Nanobody substitutions against the MI domain of programmed cell death protein 4

The target was the MI domain of rat programmed cell death protein 4.

Target sequence: AFEKTLTPIIQEYFEHGDTNEVAEMLRDLNLGEMKSGVPVLAVSLALEGKASHREMTSKLLSDLCGTVMSTNDVEKSFDKLLKDLPELALDTPRAPQLVGQFIARAVGDGILCNTYIDSYKG

Starting nanobody, numbered sequentially like the target: QVQLVESGGGLVQPGGSLRLSCVASGFTFSSYGIGLVGWFRQAPGKEREGLSLIAISGDGRTSYSDSVKGRFTISRDNAKNTVYLQMNSLKPEDTAVYYCVAYLIFGSGSYDYWGQGTQVTVSS

Predicted complex (target, then binder):
Amino acid sequence: AFEKTLTPIIQEYFEHGDTNEVAEMLRDLNLGEMKSGVPVLAVSLALEGKASHREMTSKLLSDLCGTVMSTNDVEKSFDKLLKDLPELALDTPRAPQLVGQFIARAVGDGILCNTYIDSYKG
Amino acid sequence: QVQLVESGGGLVQPGGSLRLSCVASGFTFSSYGIGLVGWFRQAPGKEREGLSLIAISGDGRTSYSDSVKGRFTISRDNAKNTVYLQMNSLKPEDTAVYYCVAYLIFGSGSYDYWGQGTQVTVSS
Repeated sequence: AFEKTLTPIIQEYFEHGDTNEVAEMLRDLNLGEMKSGVPVLAVSLALEGKASHREMTSKLLSDLCGTVMSTNDVEKSFDKLLKDLPELALDTPRAPQLVGQFIARAVGDGILCNTYIDSYKG
Repeated sequence: QVQLVESGGGLVQPGGSLRLSCVASGFTFSSYGIGLVGWFRQAPGKEREGLSLIAISGDGRTSYSDSVKGRFTISRDNAKNTVYLQMNSLKPEDTAVYYCVAYLIFGSGSYDYWGQGTQVTVSS
């Protein structure tokens, strides 16, 4: 249900690039603690897609953080991605590199602390 | 410098078992950062196929491809900087060169390292 609801929203975003539209749709859904699933899904879809989709995903996270998501929501998202990485990397061998790049970009954008990787406990 | 050395390959009959080892040097499994170690294989004329990965920090979360799930078991021994692949119920389709891989993620960058490979041949 969650994935079925959000996948079309993310795919539409990859077509049109409207982060405000995504933010409005997320507010309407009232996700609560499920908010951290949004970056997980967006990154996961971008791992299967073009490099442009990966850049759009980083911009989405930057625009959503501080509006519809907290930094804690984004941290939980990356915790989940890192926990899933053994499975992701079997189908997408570049996934560890790409997830690392998403984290580095999030640090550069001020979303995550620069010690996030060293602090991650699994 | 990071090195991965595989061992334990060889010739085995269908239905048999082998245990592969991958010894890592140049980094420690319990270091800072995030690491995955595991196994891919490549048969002649085919693409490299991911088989199994294990997280080398934390609780040791594992993954398996559908082609080997239930037959292969990955494990780690952090004290020896070693990852193992126990391969049971081997089939002729499992014949390939088996490669150890390490994916390392640090705050300074992300890297992948590959071993030289060890041949596994399953034949009567």

All structures and outcomes described here were computational predictions, not measurements.

Round 1 made G107T in the binder's CDR3, where glycine only grazed target I117. The variant was predicted to bind about as strongly as the starting nanobody, which remained the working design. The threonine found no lasting partner, which probably explains the lack of effect.

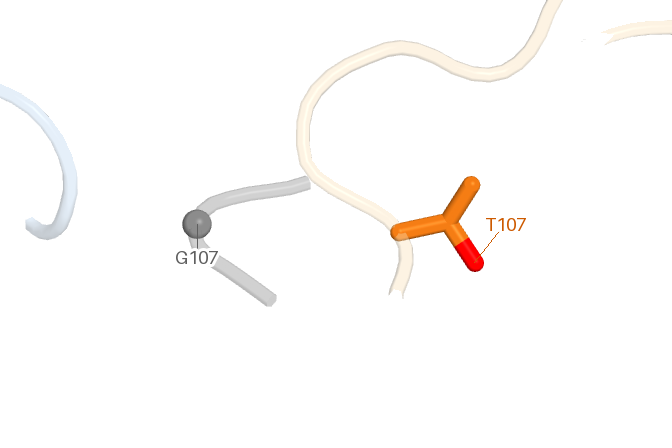
G107T, with the old binder overlaid on the new pose, the old residue gray and the new orange; target residues, otherwise blue, are too distant to appear. The close-ups each come from a single predicted structure, whose polar contacts are dashed; the description keeps to bonds found in a majority of the models.

Round 2 made L36W in CDR1, where leucine lay against target L85 and P86. The substitution was predicted to be neutral for binding and was not kept. The larger ring also reached target L82, but binder L53 and S63 lost their respective contacts with target A89 and L90, so gains and losses may have cancelled.

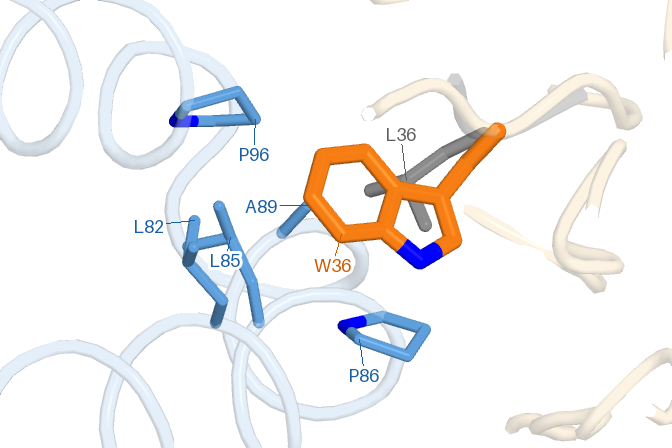
L36W beside target L82, L85, P86, A89 and P96.

Round 3 combined R61D in CDR2 with Y103T and S110L in CDR3. The arginine lay against the similarly charged target K83, the tyrosine rested on target P96, and the serine brushed target P96, Q97 and G100. As a result of these substitutions, predicted affinity fell sharply, and they were discarded. Binder D61 formed a salt bridge with target K83, and both new CDR3 residues touched target P96, but binder I105 lost that proline. Removing the aromatic ring or crowding position 110 may have outweighed the better charge pairing.

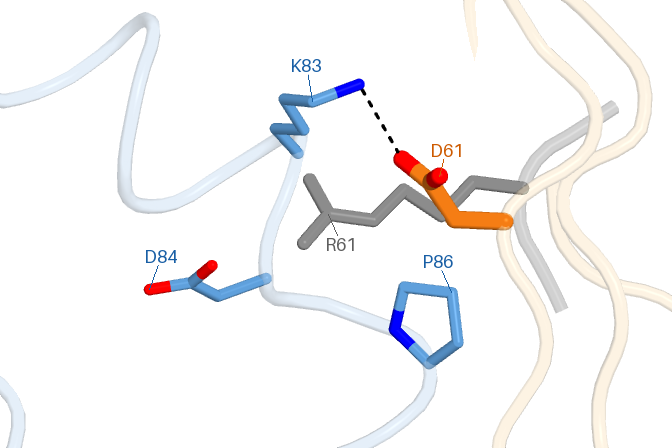
R61D beside target K83, D84 and P86.

Round 4 made F106T, G107T and S110G in CDR3. Binder F106 and G107 had only skimmed target I117, as S110 had target P96, Q97 and G100. In modelled binding, the variant was improved, and it became the working design. Binder T107 now settled against target I117, while binder I105 shifted from target P96 to G100. Since G107T alone had been neutral, its smaller neighbors may have let the loop seat differently, although no single substitution could be credited.

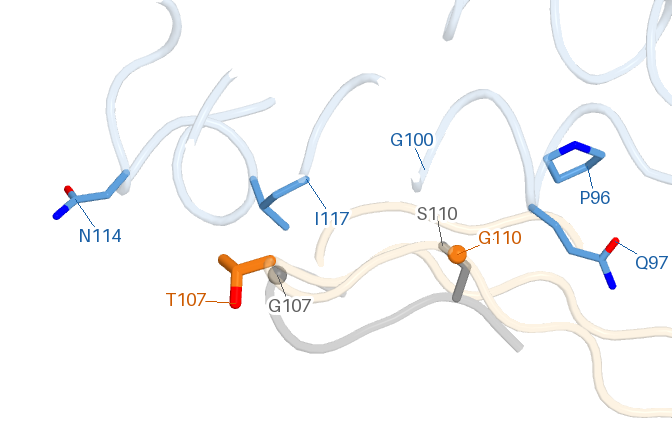
S110G and G107T beside target P96, Q97, G100, N114 and I117.

Round 5 made I105N in CDR3, replacing the isoleucine that rested on target G100. The variant was predicted to bind far less strongly than the working design and was dropped. Asparagine hydrogen-bonded to the backbone of target P96, but binder I34 lost contact with target Y120. One hydrogen bond was probably poor compensation for putting an amide in largely nonpolar surroundings.

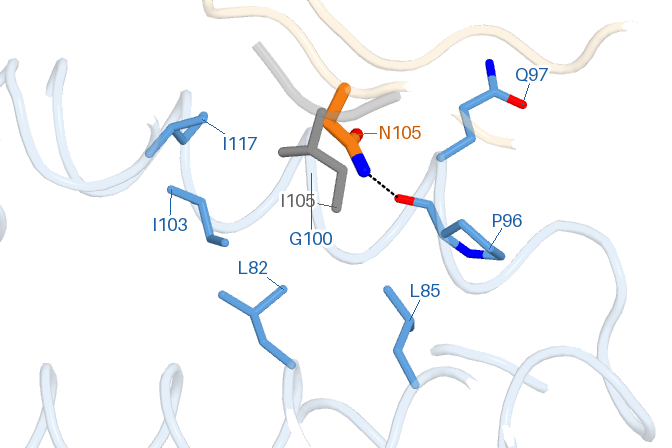
I105N beside target L82, L85, P96, G100 and I117.

Round 6 combined G33S and I34V in CDR1 with T106F. Binder G33 and T106 made only glancing contact with target I117, whereas I34 sat against target L82, I117 and Y120. The combination was predicted to be unfavorable for binding and was set aside. Binder S33 and V34 both met target Y120, but V34 lost the other partners, while F106 spread across target L82, G100, I103, I117, Y120 and K121. The ring may have displaced its neighbors from this patch, so that its many contacts brought no net benefit.

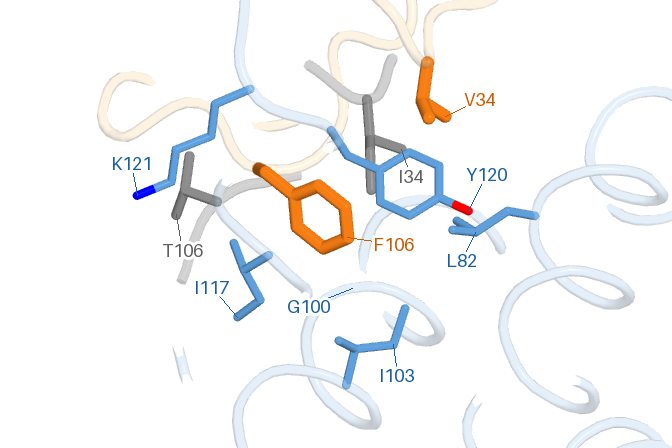
T106F and I34V beside target L82, G100, I103, I117, Y120 and K121.

Round 7 made D59G and R61A in CDR2. The aspartate had no regular partner, and the arginine still lay against target K83. With both substitutions, computed affinity held, and neither was kept. Binder A61 only brushed target P86, so relief from charge repulsion may have been offset by lost packing.

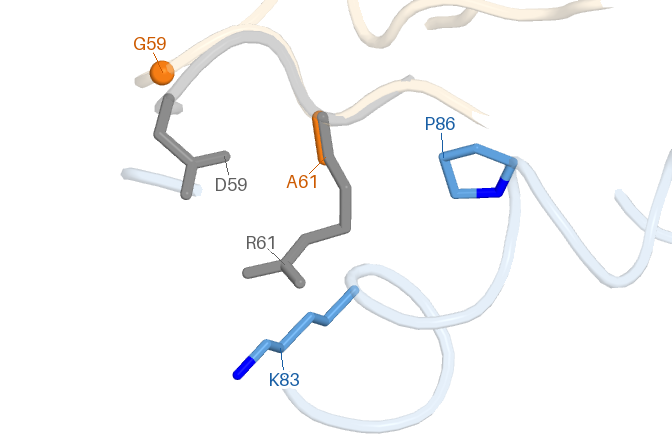
R61A and D59G with target K83 and P86.

Round 8 made I34V alone, shortening the side chain that touched target L82, I117 and Y120. Predicted binding was improved, and the variant became the working design. Valine retained all three partners, so the contacts did not explain the gain, though a smaller branched residue may have fitted more easily. The result suggested that the loss in round 6 had depended on G33S or T106F.

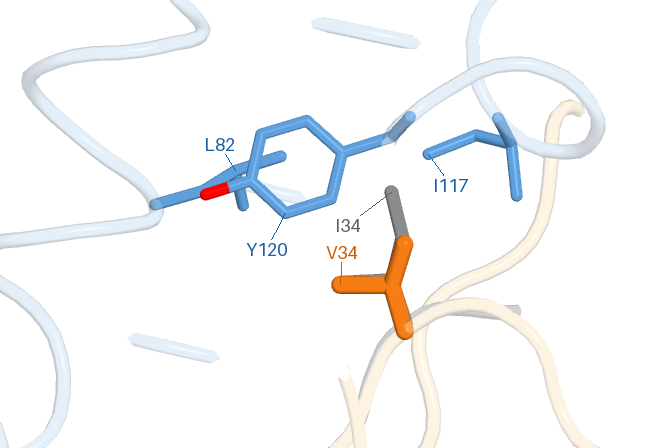
I34V beside target L82, I117 and Y120.

Round 9 paired Y103I with G110Q. The tyrosine rested on target P96 and by now hydrogen-bonded to the backbone of target P93, while the glycine skimmed target P96, Q97, G100 and Q101. In the prediction, the variant seemed to bind less strongly than the working design, and it was rejected. Binder Q110 gained a hydrogen bond to the backbone of target Q97, but target P93 lost both the tyrosine's bond and its contact with binder F40. Weaker coverage of that loop proline was a plausible cause.

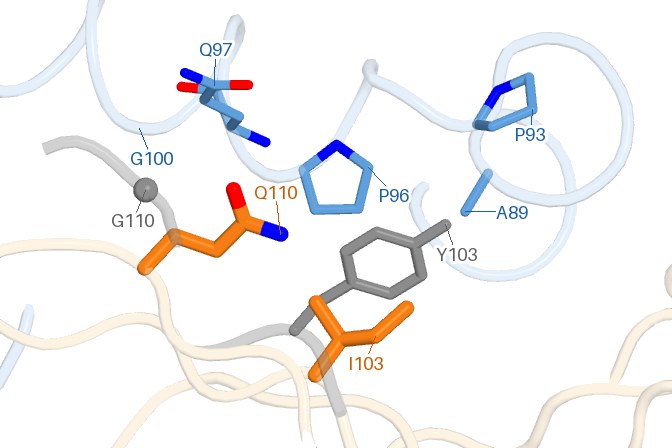
G110Q and Y103I beside target A89, P93, P96, Q97 and G100.

Round 10 made D59G alone, removing an aspartate with no persistent target contact. The substitution was computed to be neutral for binding and was not retained. Glycine found no partner either, suggesting that this position contributed little. New hydrogen bonds from binder Y32 to the backbone of target D118 and S119 brought no evident advantage.

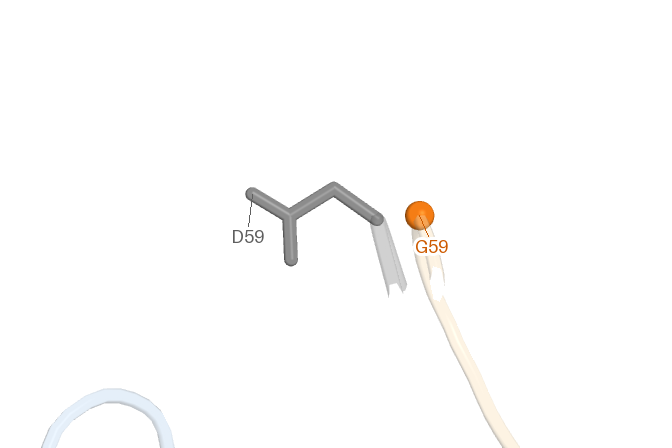
D59G, with no target residue near enough to be drawn.

Round 11 combined L36W with R61A. The leucine touched target L85 and P86, and the arginine remained beside target K83. As a result of the pair, predicted affinity increased slightly, and both entered the working design. Binder W36 added target L82, while A61 stood clear of the target. Elsewhere, binder G50 formed a backbone-to-backbone hydrogen bond with target L90, and binder Y103 and I105 reached target A89 and G100, respectively. Both substitutions had appeared in neutral variants, so fuller packing and reduced repulsion may have helped only together or in this background.

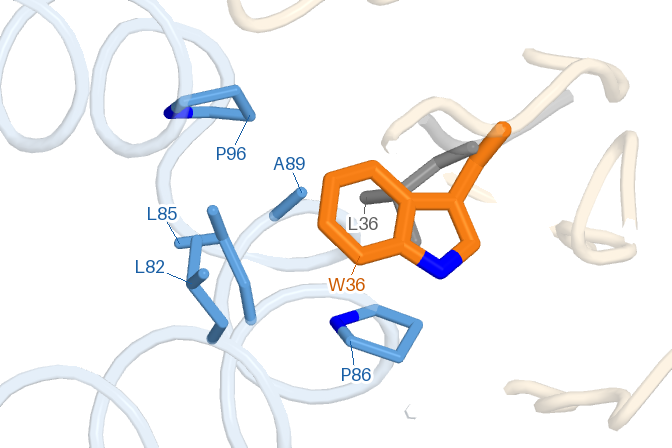
L36W with target L82, L85, P86, A89 and P96.

Round 12 made W36L together with G109F in CDR3. The tryptophan covered target L82, L85 and P86, and the glycine lightly touched target G100, Q101 and A104. In modelled binding, the variant was severely impaired, and it was discarded. Leucine no longer reached target L82, and the contacts just gained by binder G50, Y103 and I105 disappeared. Binder F109 merely grazed target Q101. The loss far exceeded the gain in round 11, hinting that the loop also needed glycine's small size or flexibility at 109.

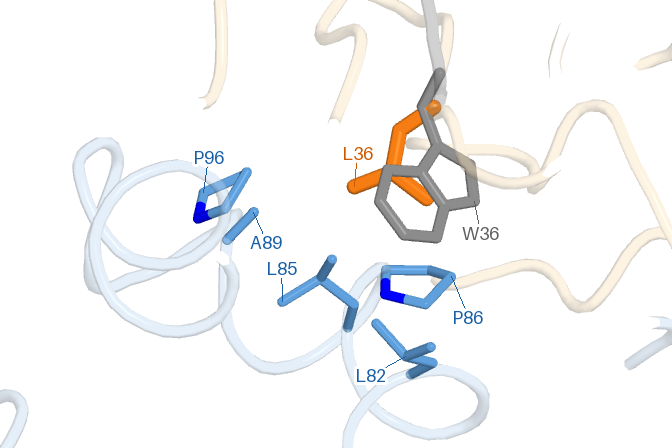
W36L beside target L82, L85, P86, A89 and P96.

Round 13 combined W36L, D59G and I105L. Binder W36 lay on target L82, L85 and P86, binder D59 had no stable partner, and binder I105 touched target P96 and G100. The variant was expected to bind less strongly than the working design and was not kept. Binder L105 preserved both partners, but L36 lost target L82, and the hydrogen bond from binder G50 vanished again. With D59G previously neutral, removal of the tryptophan was a likely contributor, although the altered branching at 105 could also have mattered.

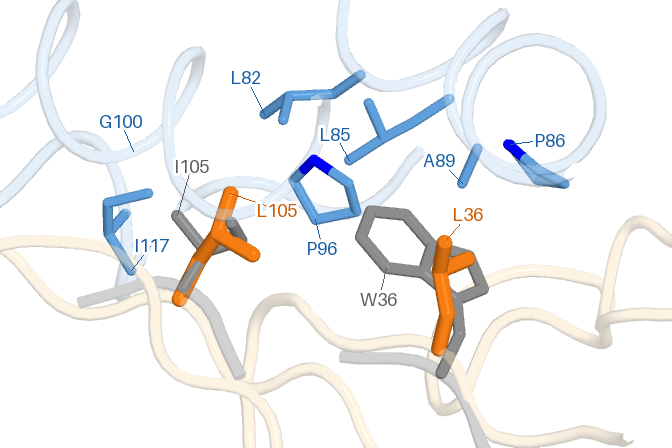
I105L and W36L beside target L82, L85, P86, P96 and G100.

Round 14 made W36L, Y103I and T106W. The tryptophan at 36 covered target L82, L85 and P86; the tyrosine touched target A89 and P96 and bonded to the P93 backbone; and the threonine brushed target I117. The set was predicted to be strongly unfavorable for binding and was dropped. Binder L36 lost target L82, binder I103 kept only target P96, and the new W106 found no steady partner. Binder T107 also left target I117. Bulk had apparently been moved from two useful sites to one that could not use it.

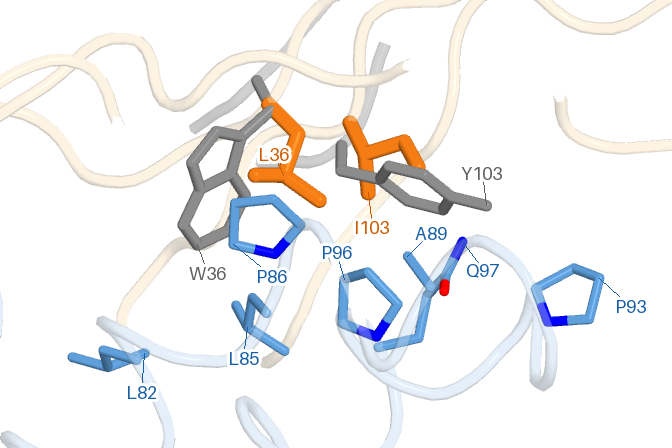
W36L and Y103I beside target L82, L85, P86, A89, P93 and P96.

Round 15 made Y103F, removing only the hydroxyl from the residue that touched target A89 and P96 and bonded to the P93 backbone. Predicted affinity held after this substitution, and the working design kept tyrosine. Phenylalanine lost the hydrogen bond but preserved both packing contacts, and binder F40 gained target L90. The ring therefore appeared to matter more than its hydroxyl.

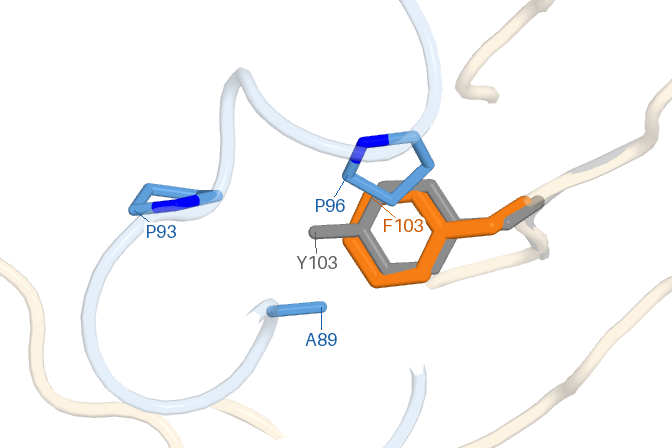
Y103F beside target A89, P93 and P96.

Round 16 made T107M, where threonine sat against target I117. In computed binding, the variant was essentially unchanged, and threonine stayed. Methionine kept that partner and extended to target V107, N114 and T115, while binder V34 lost target L82. That loss, or the cost of ordering a flexible side chain, may have balanced the wider contact.

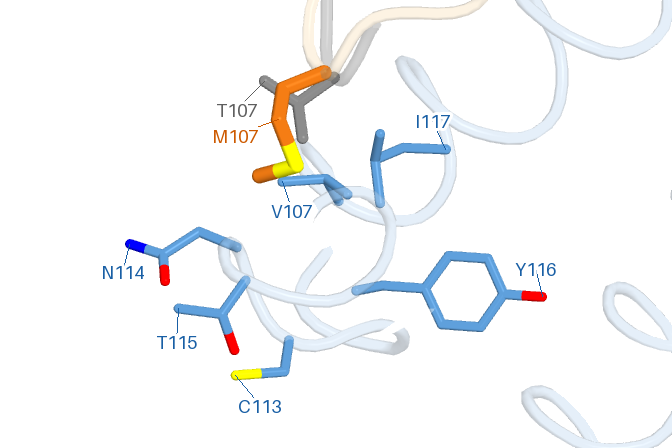
T107M beside target V107, N114, T115 and I117.

Round 17 paired W36L with T107P, replacing the residues that covered target L82, L85 and P86 and target I117, respectively. The variant was predicted to bind less strongly than the working design and was rejected. Proline still touched target I117, but leucine lost target L82, and the contacts gained by binder G50, Y103 and I105 in round 11 were absent. This recurring pattern implicated the missing tryptophan, though proline might also have constrained the loop.

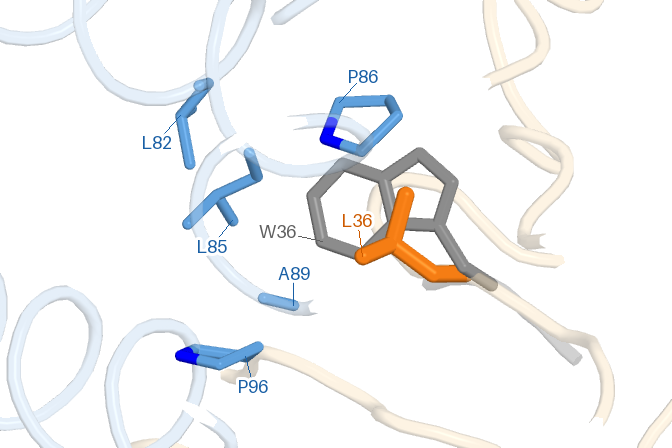
W36L with target L82, L85, P86, A89 and P96.

Round 18 combined Y103I with G109S. The tyrosine engaged target A89, P93 and P96, and the glycine skimmed target G100, Q101 and A104. The pair was predicted to be highly unfavorable for binding and was discarded. Binder I103 retained only target P96, and S109 made only faint contacts. Binder F40 also lost target P93, and binder G50 lost its hydrogen bond. Every variant lacking a ring at 103 or glycine at 109 had fared worse, but neither change was made alone, so their shares remained uncertain.

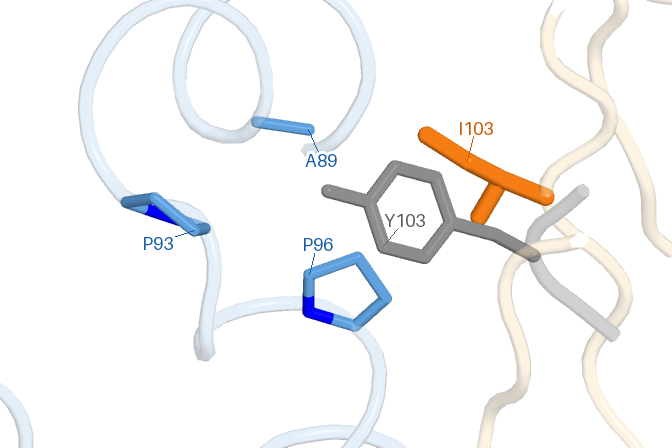
Y103I beside target A89, P93 and P96.

The best design overall was the working design from round 11, carrying I34V, L36W, R61A, F106T, G107T and S110G. It was predicted to bind far better than the starting nanobody, and its interface was modelled with confidence.

Final sequence: QVQLVESGGGLVQPGGSLRLSCVASGFTFSSYGVGWVGWFRQAPGKEREGLSLIAISGDGATSYSDSVKGRFTISRDNAKNTVYLQMNSLKPEDTAVYYCVAYLITTSGGYDYWGQGTQVTVSS

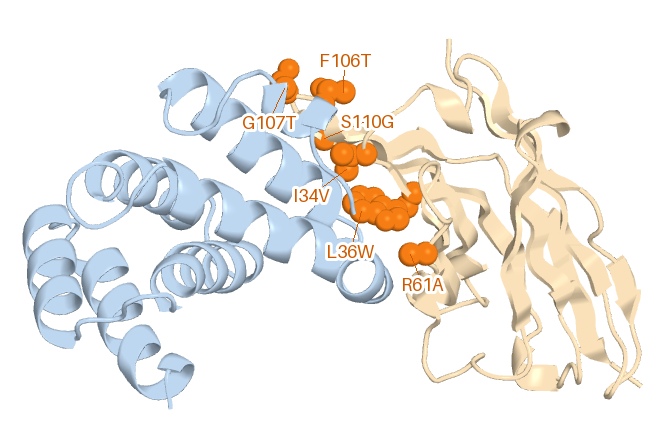
The whole final complex, with the target pale blue, the binder pale orange and the side chains that differ from the start as orange spheres.

Against this target, the predictions favored close nonpolar packing on a largely helical surface. Binder V34 covered target L82, I117 and Y120, and binder W36 covered target L82, L85 and P86. An aromatic ring at binder position 103, either tyrosine or phenylalanine, suited target A89 and P96, while a hydrophobic residue at 105 suited target P96 and G100. Threonine at binder position 107 was enough to engage target I117. Binder F40, G50, L53 and S63, which were never varied, completed the interface along target P86, E87, L90 and P93.

The favored designs also had small residues at binder positions 61 and 106 and glycines at 109 and 110, although that evidence came from combined substitutions. The predictions argued against asparagine at 105 and against combinations that removed the ring at 36 or 103 or added bulk at 106, 109 or 110. Extra salt bridges and hydrogen bonds did not rescue predicted binding when that central packing was lost.